# Mutating a minibinder against a transposase zinc-finger protein

The site posed a problem of mixed chemistry: aromatic and aliphatic side chains lay among acids, bases and histidines, spread over strands, helices and loops. A binder had to cover the nonpolar surface while accommodating the polar groups beside it. The target was the transposase IS204/IS1001/IS1096/IS1165 zinc-finger domain-containing protein from Microcystis aeruginosa, and the binder was an 88-residue helical minibinder.

Target sequence: MWINFDQLLDLPNVTVVNYQKIEQTIFLKLALLNETIECPNCHETLYRINQTEYNLVRDLSILGNRVYLEVPRRQFHCQKCQKYISERLSFMRLRQHHTIRYESMIYERVKNSSSEEISREEGLGWEEV

Starting binder: MSEDYYDEIGKKLDEIFLKEIYQIALKALKASKVKGLSEEQIEIIFQMIKELKQSGEYKYFDDILFKLKEVLSEEAFEKFVERLEKEQ

Computed backbone of the complex, before any changes:
């Protein structure tokens, strides 16, 4: 990939390392640019990644395509605290499947719209629930 | 807006998320009968199946896993299932 999607996404400290499209859905695999985090308890710089898992996270649509981010969820080891620290990301809440900006967009639309309109725009069955 | 209102929206978003990824996986598997699956597509499907399993959506999980078995070689499918079990 020659063109960097990072500017399009406008998310802090990420870069896109893979692109895949399935029908009208774009999947962007992210890598985090920071190699360390600060321990929230002792404020030491943590270098050791214990594990990385990926989660699918819905983000705002691009040119009529749904966007899912494959987001790395890294766990660091803090030797001083003897604890494993789950890295927090500013664009989503822990263990959520939607970016904060996607949630905000939905909340604004719910305030101003019917469930039928939201279901039609977001694809499936908001009303089915 | 009350917190109950936002909680209700969040709950519906989670339900829509699971149904949406199930349908995307179905479409990918239907298309794969003609062209097969790339390694990148298998990885995305793995993440989808993991999300379905973790959520307790066993009907979606079982259906997608069954269809994946029909697309992959026996050896590839066995390795896929082994990996899926390890990440629990």
């Amino acid at each position: 990939m020659w063109i960097n999607f990072d500017q399009l996404l406008d998310l802090p400290n990420v870069t896109v390392v893979n692109y895949q499209k399935i029908e009208q859905t774009i999947f962007l695999k992210l890598a985090l640019l920071n190699e360390t985090i600060e321990c929230p308890n002792c404020h030491e710089t943590l270098y050791r990644i214990n594990q990385t898992e990926y989660n699918l996270v819905r983000d705002l649509s691009i040119l009529g395509n749904r966007v899912y981010l494959e987001v790395p969820r890294r766990q660091f080891h803090c030797q001083k605290c003897q604890k494993y620290i789950s890295e927090r990301l500013s664009f989503m809440r822990l263990r959520q499947h939607h970016t904060i900006r996607y949630e905000s967009m939905i909340y604004e639309r719910v305030k101003n719209s019917s469930s039928e309109e939201i279901s039609r725009e977001e694809g499936l069955g908001w009303e089915e629930v | 807006m009350s917190e109950d209102y936002y909680d209700e929206i969040g709950k519906k978003l989670d339900e829509i998320f699971l149904k949406e990824i199930y349908q995307i996986a179905l479409k990918a598997l239907k298309a794969s009968k003609v062209k097969g699956l790339s390694e990148e597509q298998i990885e995305i499907i793995f993440q989808m199946i993991k999300e379905l399993k973790q959520s307790g959506e066993y009907k979606y999980f079982d259906d997608i896993l069954f269809k994946l078995k029909e697309v992959l070689s026996e050896e590839a499918f066995e390795k896929f299932v082994e990996r899926l079990e390890k990440e629990q």

All structures and effects on binding were computed rather than measured. Each step mutated the best design so far, called the baseline, and was compared with it.

## The central strands and histidine loop

The first step was F17Y/Q54R. In binder helix 1, Phe17 lay against the target's Leu56, Tyr68 and His97, while Gln54 in helix 2 had no lasting partner. Relative to the starting design, the pair strengthened the predicted association and became the baseline.

Tyr17 kept the ring contacts and added a hydrogen bond to the backbone of target Leu56, whereas Arg54 only grazed target Glu53 and Asn55. Binder Asp14 also gained a hydrogen bond to target His97, and binder Met48 reached Leu56. A hydroxyl that found a partner without sacrificing packing was a plausible explanation, although neither mutation was tested alone.

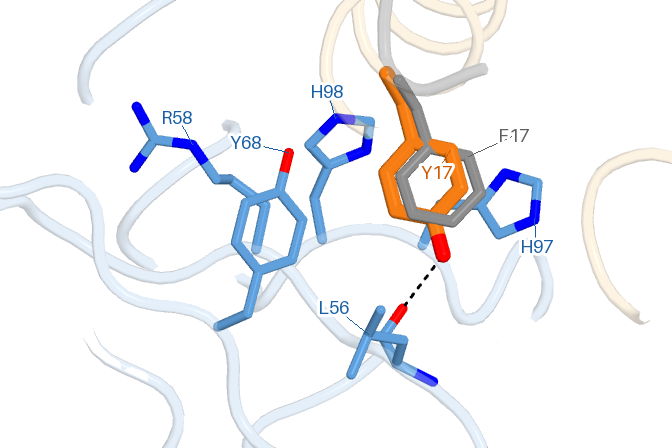
F17Y, with the old side chain in gray, the new one in orange, and target residues including Leu56, Tyr68 and His97 in blue. These views use one predicted model apiece and draw its polar contacts as dashes; only those that persist from model to model count as bonds in the text.

Y5F/E20R changed helix 1, where Tyr5 touched target Val110, and Glu20 formed salt bridges with target Arg58 and Arg66 and a hydrogen bond to Tyr68. The pair was predicted to preserve affinity and was not kept. Phe5 added contact with target Trp126, while Arg20 gave up the polar bonds and put a positive charge beside Arg66. The extra packing may have offset that loss, but the contacts did not clearly explain the tolerance.

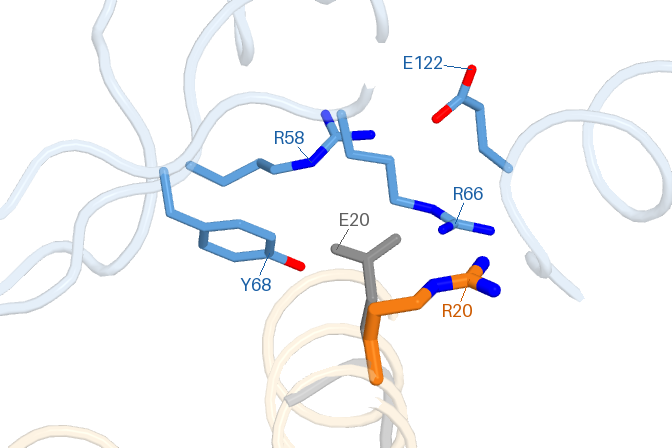
E20R beside target Arg58, Arg66 and Tyr68.

## The target's helices and the strand edge

In M1Y/L13I, the binder's terminal Met1 had no stable contact, and Leu13 in helix 1 rested on target Ile106. Against the baseline, the pair was predicted to make a poorer binder and was dropped. Tyr1 found no partner, Ile13 touched target His98 and Ile106, and binder Asp14 lost its hydrogen bond to target His97. Branching close to the backbone may have shifted the helix, though the effect of L13I was not isolated.

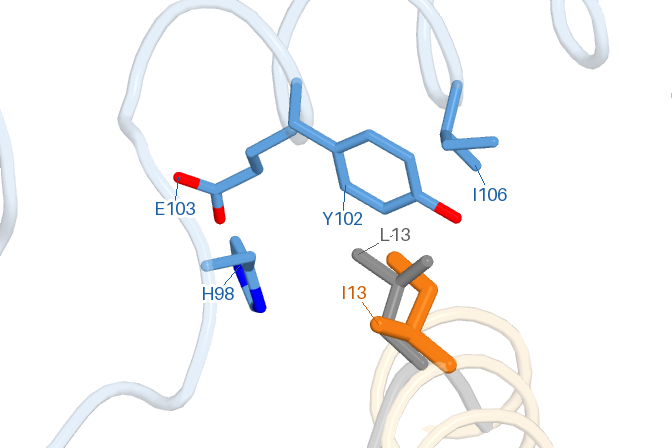
L13I among target His98, Tyr102 and Ile106.

Q41M replaced a helix 2 glutamine that only brushed target Gln20. The mutant was expected to bind much as before, so the baseline stood. Met41 settled against target Ile22, but binder Glu20 and Ile24 lost packing against target Tyr68 and Arg66, respectively. A new nonpolar contact at this edge apparently brought no net benefit.

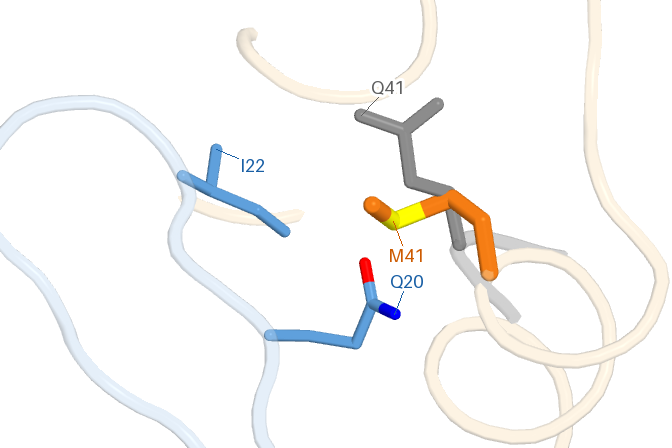
Q41M near target Gln20 and Ile22.

L13M/E51L altered both Leu13, the partner of target Ile106, and Glu51 in helix 2, which hydrogen-bonded to target His97. In the model, this probably made no difference to binding, and it was not retained. Met13 extended across target Tyr102, Glu103, Ile106 and Tyr107, while Leu51 lost the hydrogen bond and scarcely reached His97. Flexible, nonpolar methionine seemed to suit the helical patch, although a gain there could have masked a loss at position 51.

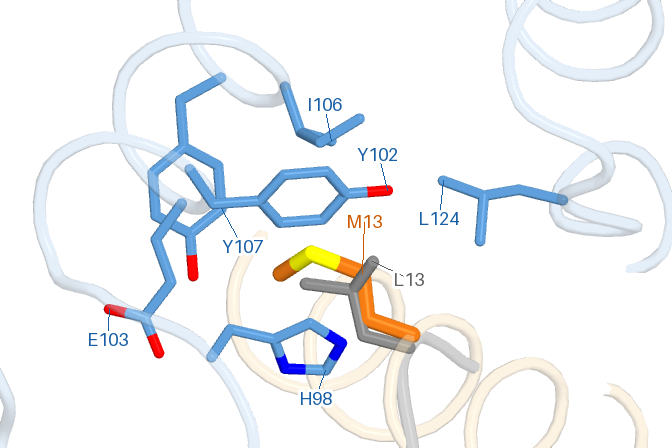
L13M with target Tyr102, Glu103, Ile106 and Tyr107.

## The middle of binder helix 2

Before M48F/E51G, binder Met48 lay across target Phe27 and Leu56, and Glu51 held its hydrogen bond to target His97. Relative to the baseline, the pair weakened the computed association and was discarded. Phe48 left Phe27 and only skimmed Leu56, and Gly51 made no lasting contact. The rigid ring may have fitted poorly, or glycine may have loosened the helix. The missing hydrogen bond seemed an insufficient explanation, since the design with Leu51 had lacked it too.

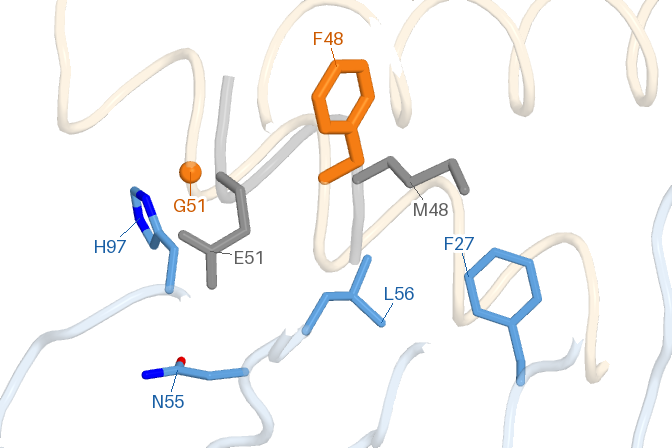
M48F/E51G beside target Phe27, Asn55, Leu56 and His97.

## The binder's N-terminus and helix 1

M1I changed the first binder residue, which had no persistent partner in the baseline. It was predicted to preserve affinity and was not adopted. Ile1 leaned on target Lys111, but a contact made by a presumably mobile chain end may have been worth little.

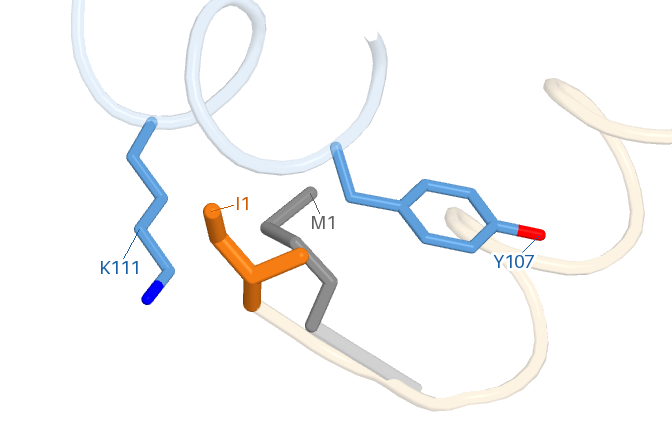
M1I near target Tyr107 and Lys111.

I9K/Q47N replaced Ile9, which sat against target Tyr107 and Val110, and Gln47 in helix 2, which lightly touched target Tyr54, Leu56 and Glu70. The pair was predicted to leave a poorer binder and was set aside. Lys9 kept Val110 but lost Tyr107, while Asn47 packed against Tyr54 and Leu56. Placing a charge on a nonpolar patch was a likely cost, though a contribution from Asn47 could not be excluded.

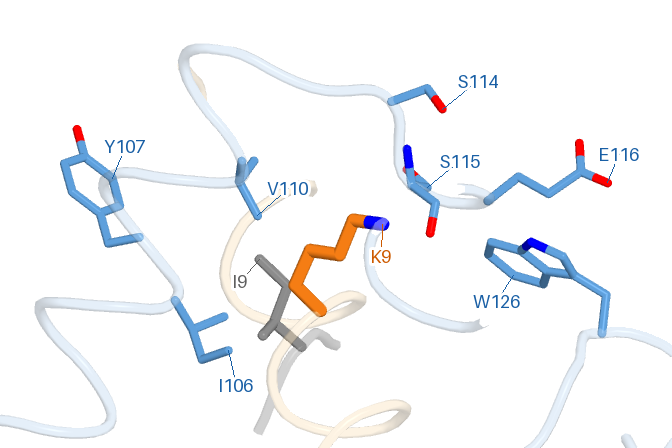
I9K among target Ile106, Tyr107, Val110 and Trp126.

L13I/Y17E revisited Leu13, on target Ile106, together with Tyr17, which engaged target Leu56, Tyr68 and His97. With these mutations, the binder was expected to bind far less avidly, and the baseline stayed.

Ile13 only grazed target His98 and Tyr102. Glu17 touched target Arg58 and hydrogen-bonded to His98, but the ring contacts and backbone hydrogen bond were gone. Binder Asp14 and Glu20 also lost their bonds to target His97 and Arg58, respectively. The drop exceeded that of the earlier pair containing L13I, suggesting that the aromatic ring helped to seat its polar neighbours.

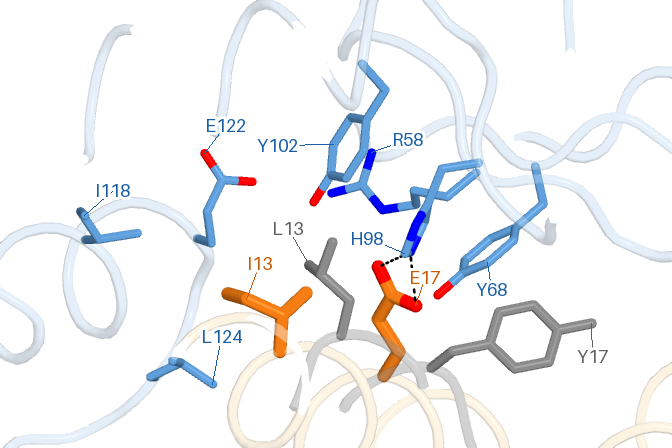
L13I/Y17E with target Arg58, Tyr68, His98 and Tyr102.

In Y6R/L13S, the outgoing Tyr6 packed against target Tyr107 and hydrogen-bonded to Arg93, while binder Leu13 covered target Ile106. By prediction, the pair impaired binding severely, and it was rejected. Arg6 had no stable partner, Ser13 merely brushed target His98, and binder Asp14 again lost its hydrogen bond. Serine was probably too small and polar to replace leucine, and losing the tyrosine may have compounded the damage.

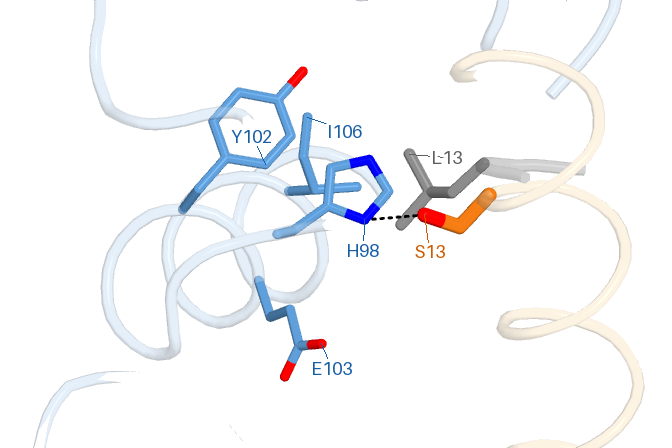
L13S facing target His98, Tyr102 and Ile106.

I24V shortened a helix 1 side chain that touched target Ile22, Thr25, Phe27 and Arg66. Relative to the baseline, it did not alter the modelled association, and Ile24 stayed. Val24 lost Arg66 but retained the other partners, which suggested that a smaller aliphatic group was enough to cover this patch.

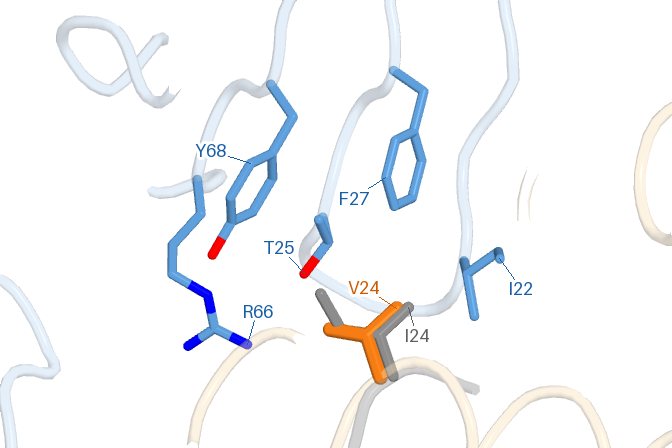
I24V against target Ile22, Thr25, Phe27 and Arg66.

## Binder helix 2 along the target's strands

Q47L replaced the glutamine that sat loosely over target Tyr54, Leu56 and Glu70. Compared with the baseline, it was predicted to enhance affinity, and it was carried forward. Leu47 turned those glancing contacts into packing, and binder Glu51 now also packed against target His97. Because this was a single mutation, the gain could be assigned to it. Leucine probably matched the aromatic and aliphatic surface better than an amide, which is costly to remove from water.

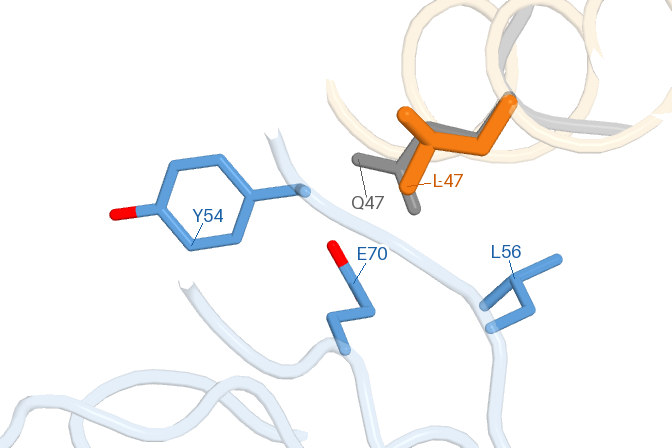
Q47L over target Tyr54, Leu56 and Glu70.

Q41V/K50R changed other loosely engaged helix 2 residues: Gln41 near target Gln20, and Lys50 near target Glu53 and Tyr54. Against the Leu47 baseline, the pair was predicted to make a better binder, and both mutations were kept.

Val41 only skimmed target Gln20 and Ile22. Arg50 lay along target Glu53, formed a salt bridge with it and hydrogen-bonded to the backbone of Tyr54, although binder Glu87 now brought a like charge near Glu53. Arginine's ability to engage a carboxylate and a backbone together offered a likely reason, but its share was not separated from valine's.

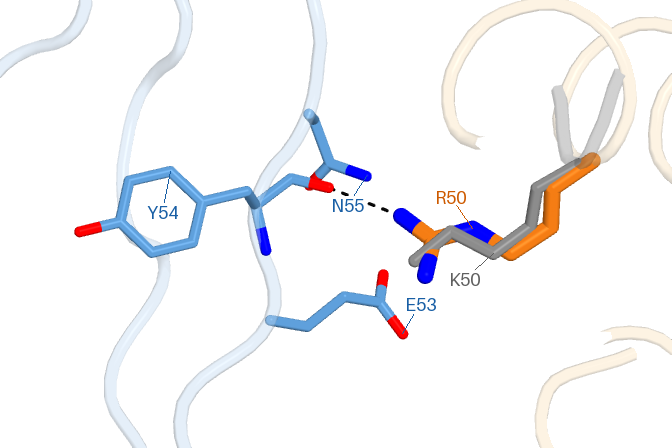
K50R beside target Glu53, Tyr54 and Asn55.

## The margins of binder helix 1

Y6K/I16E put charges in place of Tyr6, which rested on target Tyr107, and Ile16, which rested on target Leu124. The mutant was expected to bind about as before and was not taken up. Lys6 hardly reached Tyr107, and Glu16 had no lasting contact. Both original contacts appeared dispensable here, which pointed toward Ser13 as the larger problem in Y6R/L13S without proving it.

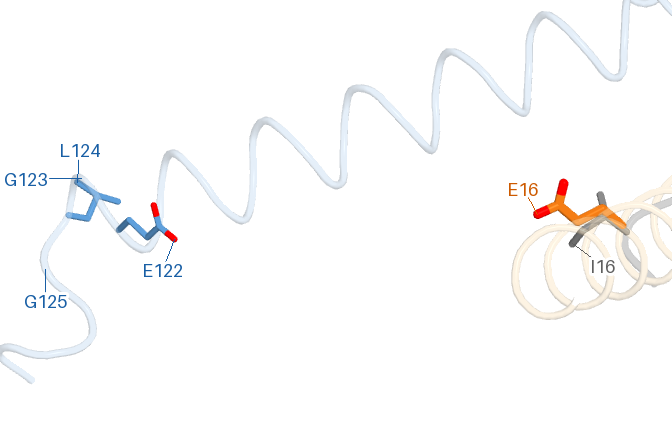
I16E near target Glu122, Gly123, Leu124 and Gly125.

For M1K/E15Q, binder Met1 by now touched target Val110 and Lys111, while Glu15 had no regular partner. The pair probably made no difference to computed binding, and the baseline was unchanged. Lys1 lost the terminal contacts, and Gln15 picked up target Val129. As with M1I, the identity of the first residue seemed to matter little.

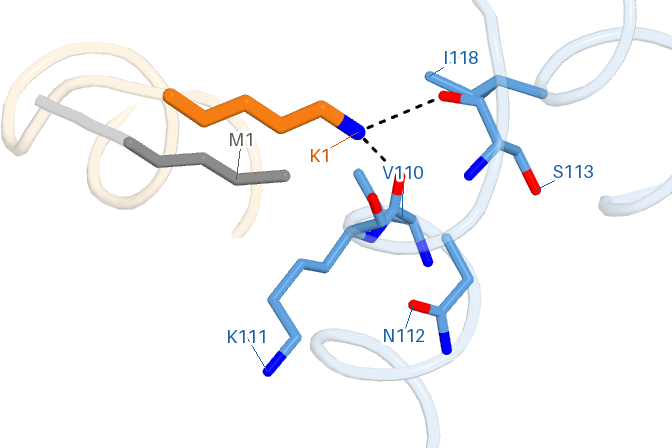
M1K near target Val110, Lys111 and Asn112.

## The surface around target Phe27 and Glu70

I44V/L47R altered helix 2, where Ile44 contacted target Gln20 and Phe27, and Leu47 covered target Tyr54 and Leu56. Relative to the baseline, it weakened the predicted association and was not kept. Val44 retained only Phe27. Arg47 kept the packing partners and formed a salt bridge with target Glu70, but also approached the positive target Lys29. Repulsion, the cost of burying charge or reduced packing at position 44 could each have outweighed the new bridge.

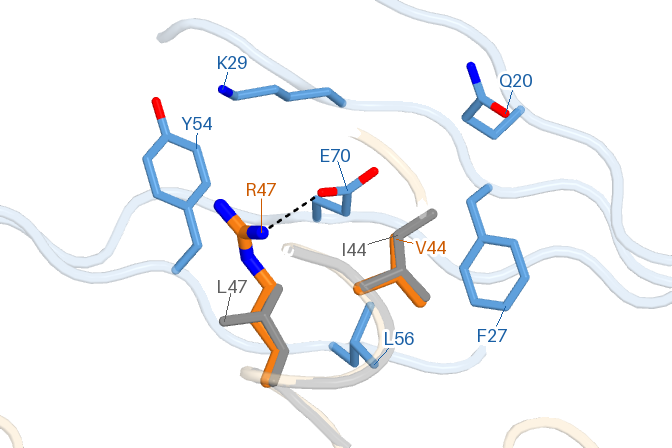
I44V/L47R among target Gln20, Phe27, Lys29, Tyr54, Leu56 and Glu70.

## The whole interface

The best design carried F17Y/Q41V/Q47L/K50R/Q54R. It was predicted to bind far better than the start, and its interface was modelled with confidence.

Final binder: MSEDYYDEIGKKLDEIYLKEIYQIALKALKASKVKGLSEEVIEIIFLMIRELKRSGEYKYFDDILFKLKEVLSEEAFEKFVERLEKEQ

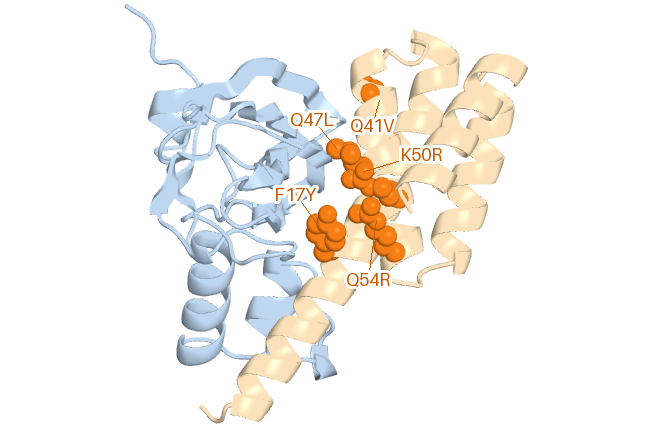
The final complex, with the target in pale blue, the binder in pale orange and the side chains that differ from the start as orange spheres.

On binder helix 1, the predictions favored an aromatic residue at position 17, with tyrosine able to pack among target Leu56, Tyr68 and His97 while bonding to the backbone. They also favored nonpolar cover for the target's helical patch, from Ile9 and from leucine or possibly methionine at 13. Either isoleucine or valine served at 24. Binder Asp14 and Glu20 supplied polar bonds, although a charge reversal at 20 was tolerated alongside Y5F.

On helix 2, the predictions favored leucine at 47 against target Tyr54 and Leu56, with binder Ile44 and Met48 retained over target Phe27. Arginines at binder positions 50 and 54, each introduced with another mutation, ended in salt bridges to target Glu53.

The changes to avoid, all inferred from paired mutations, were glutamate at 17, serine or isoleucine at 13, lysine at 9, M48F/E51G and I44V/L47R. The N-terminus offered little predicted gain. Overall, the models favored a nonpolar face fitted to the target's strands and helical patch, with polar groups placed where they had partners.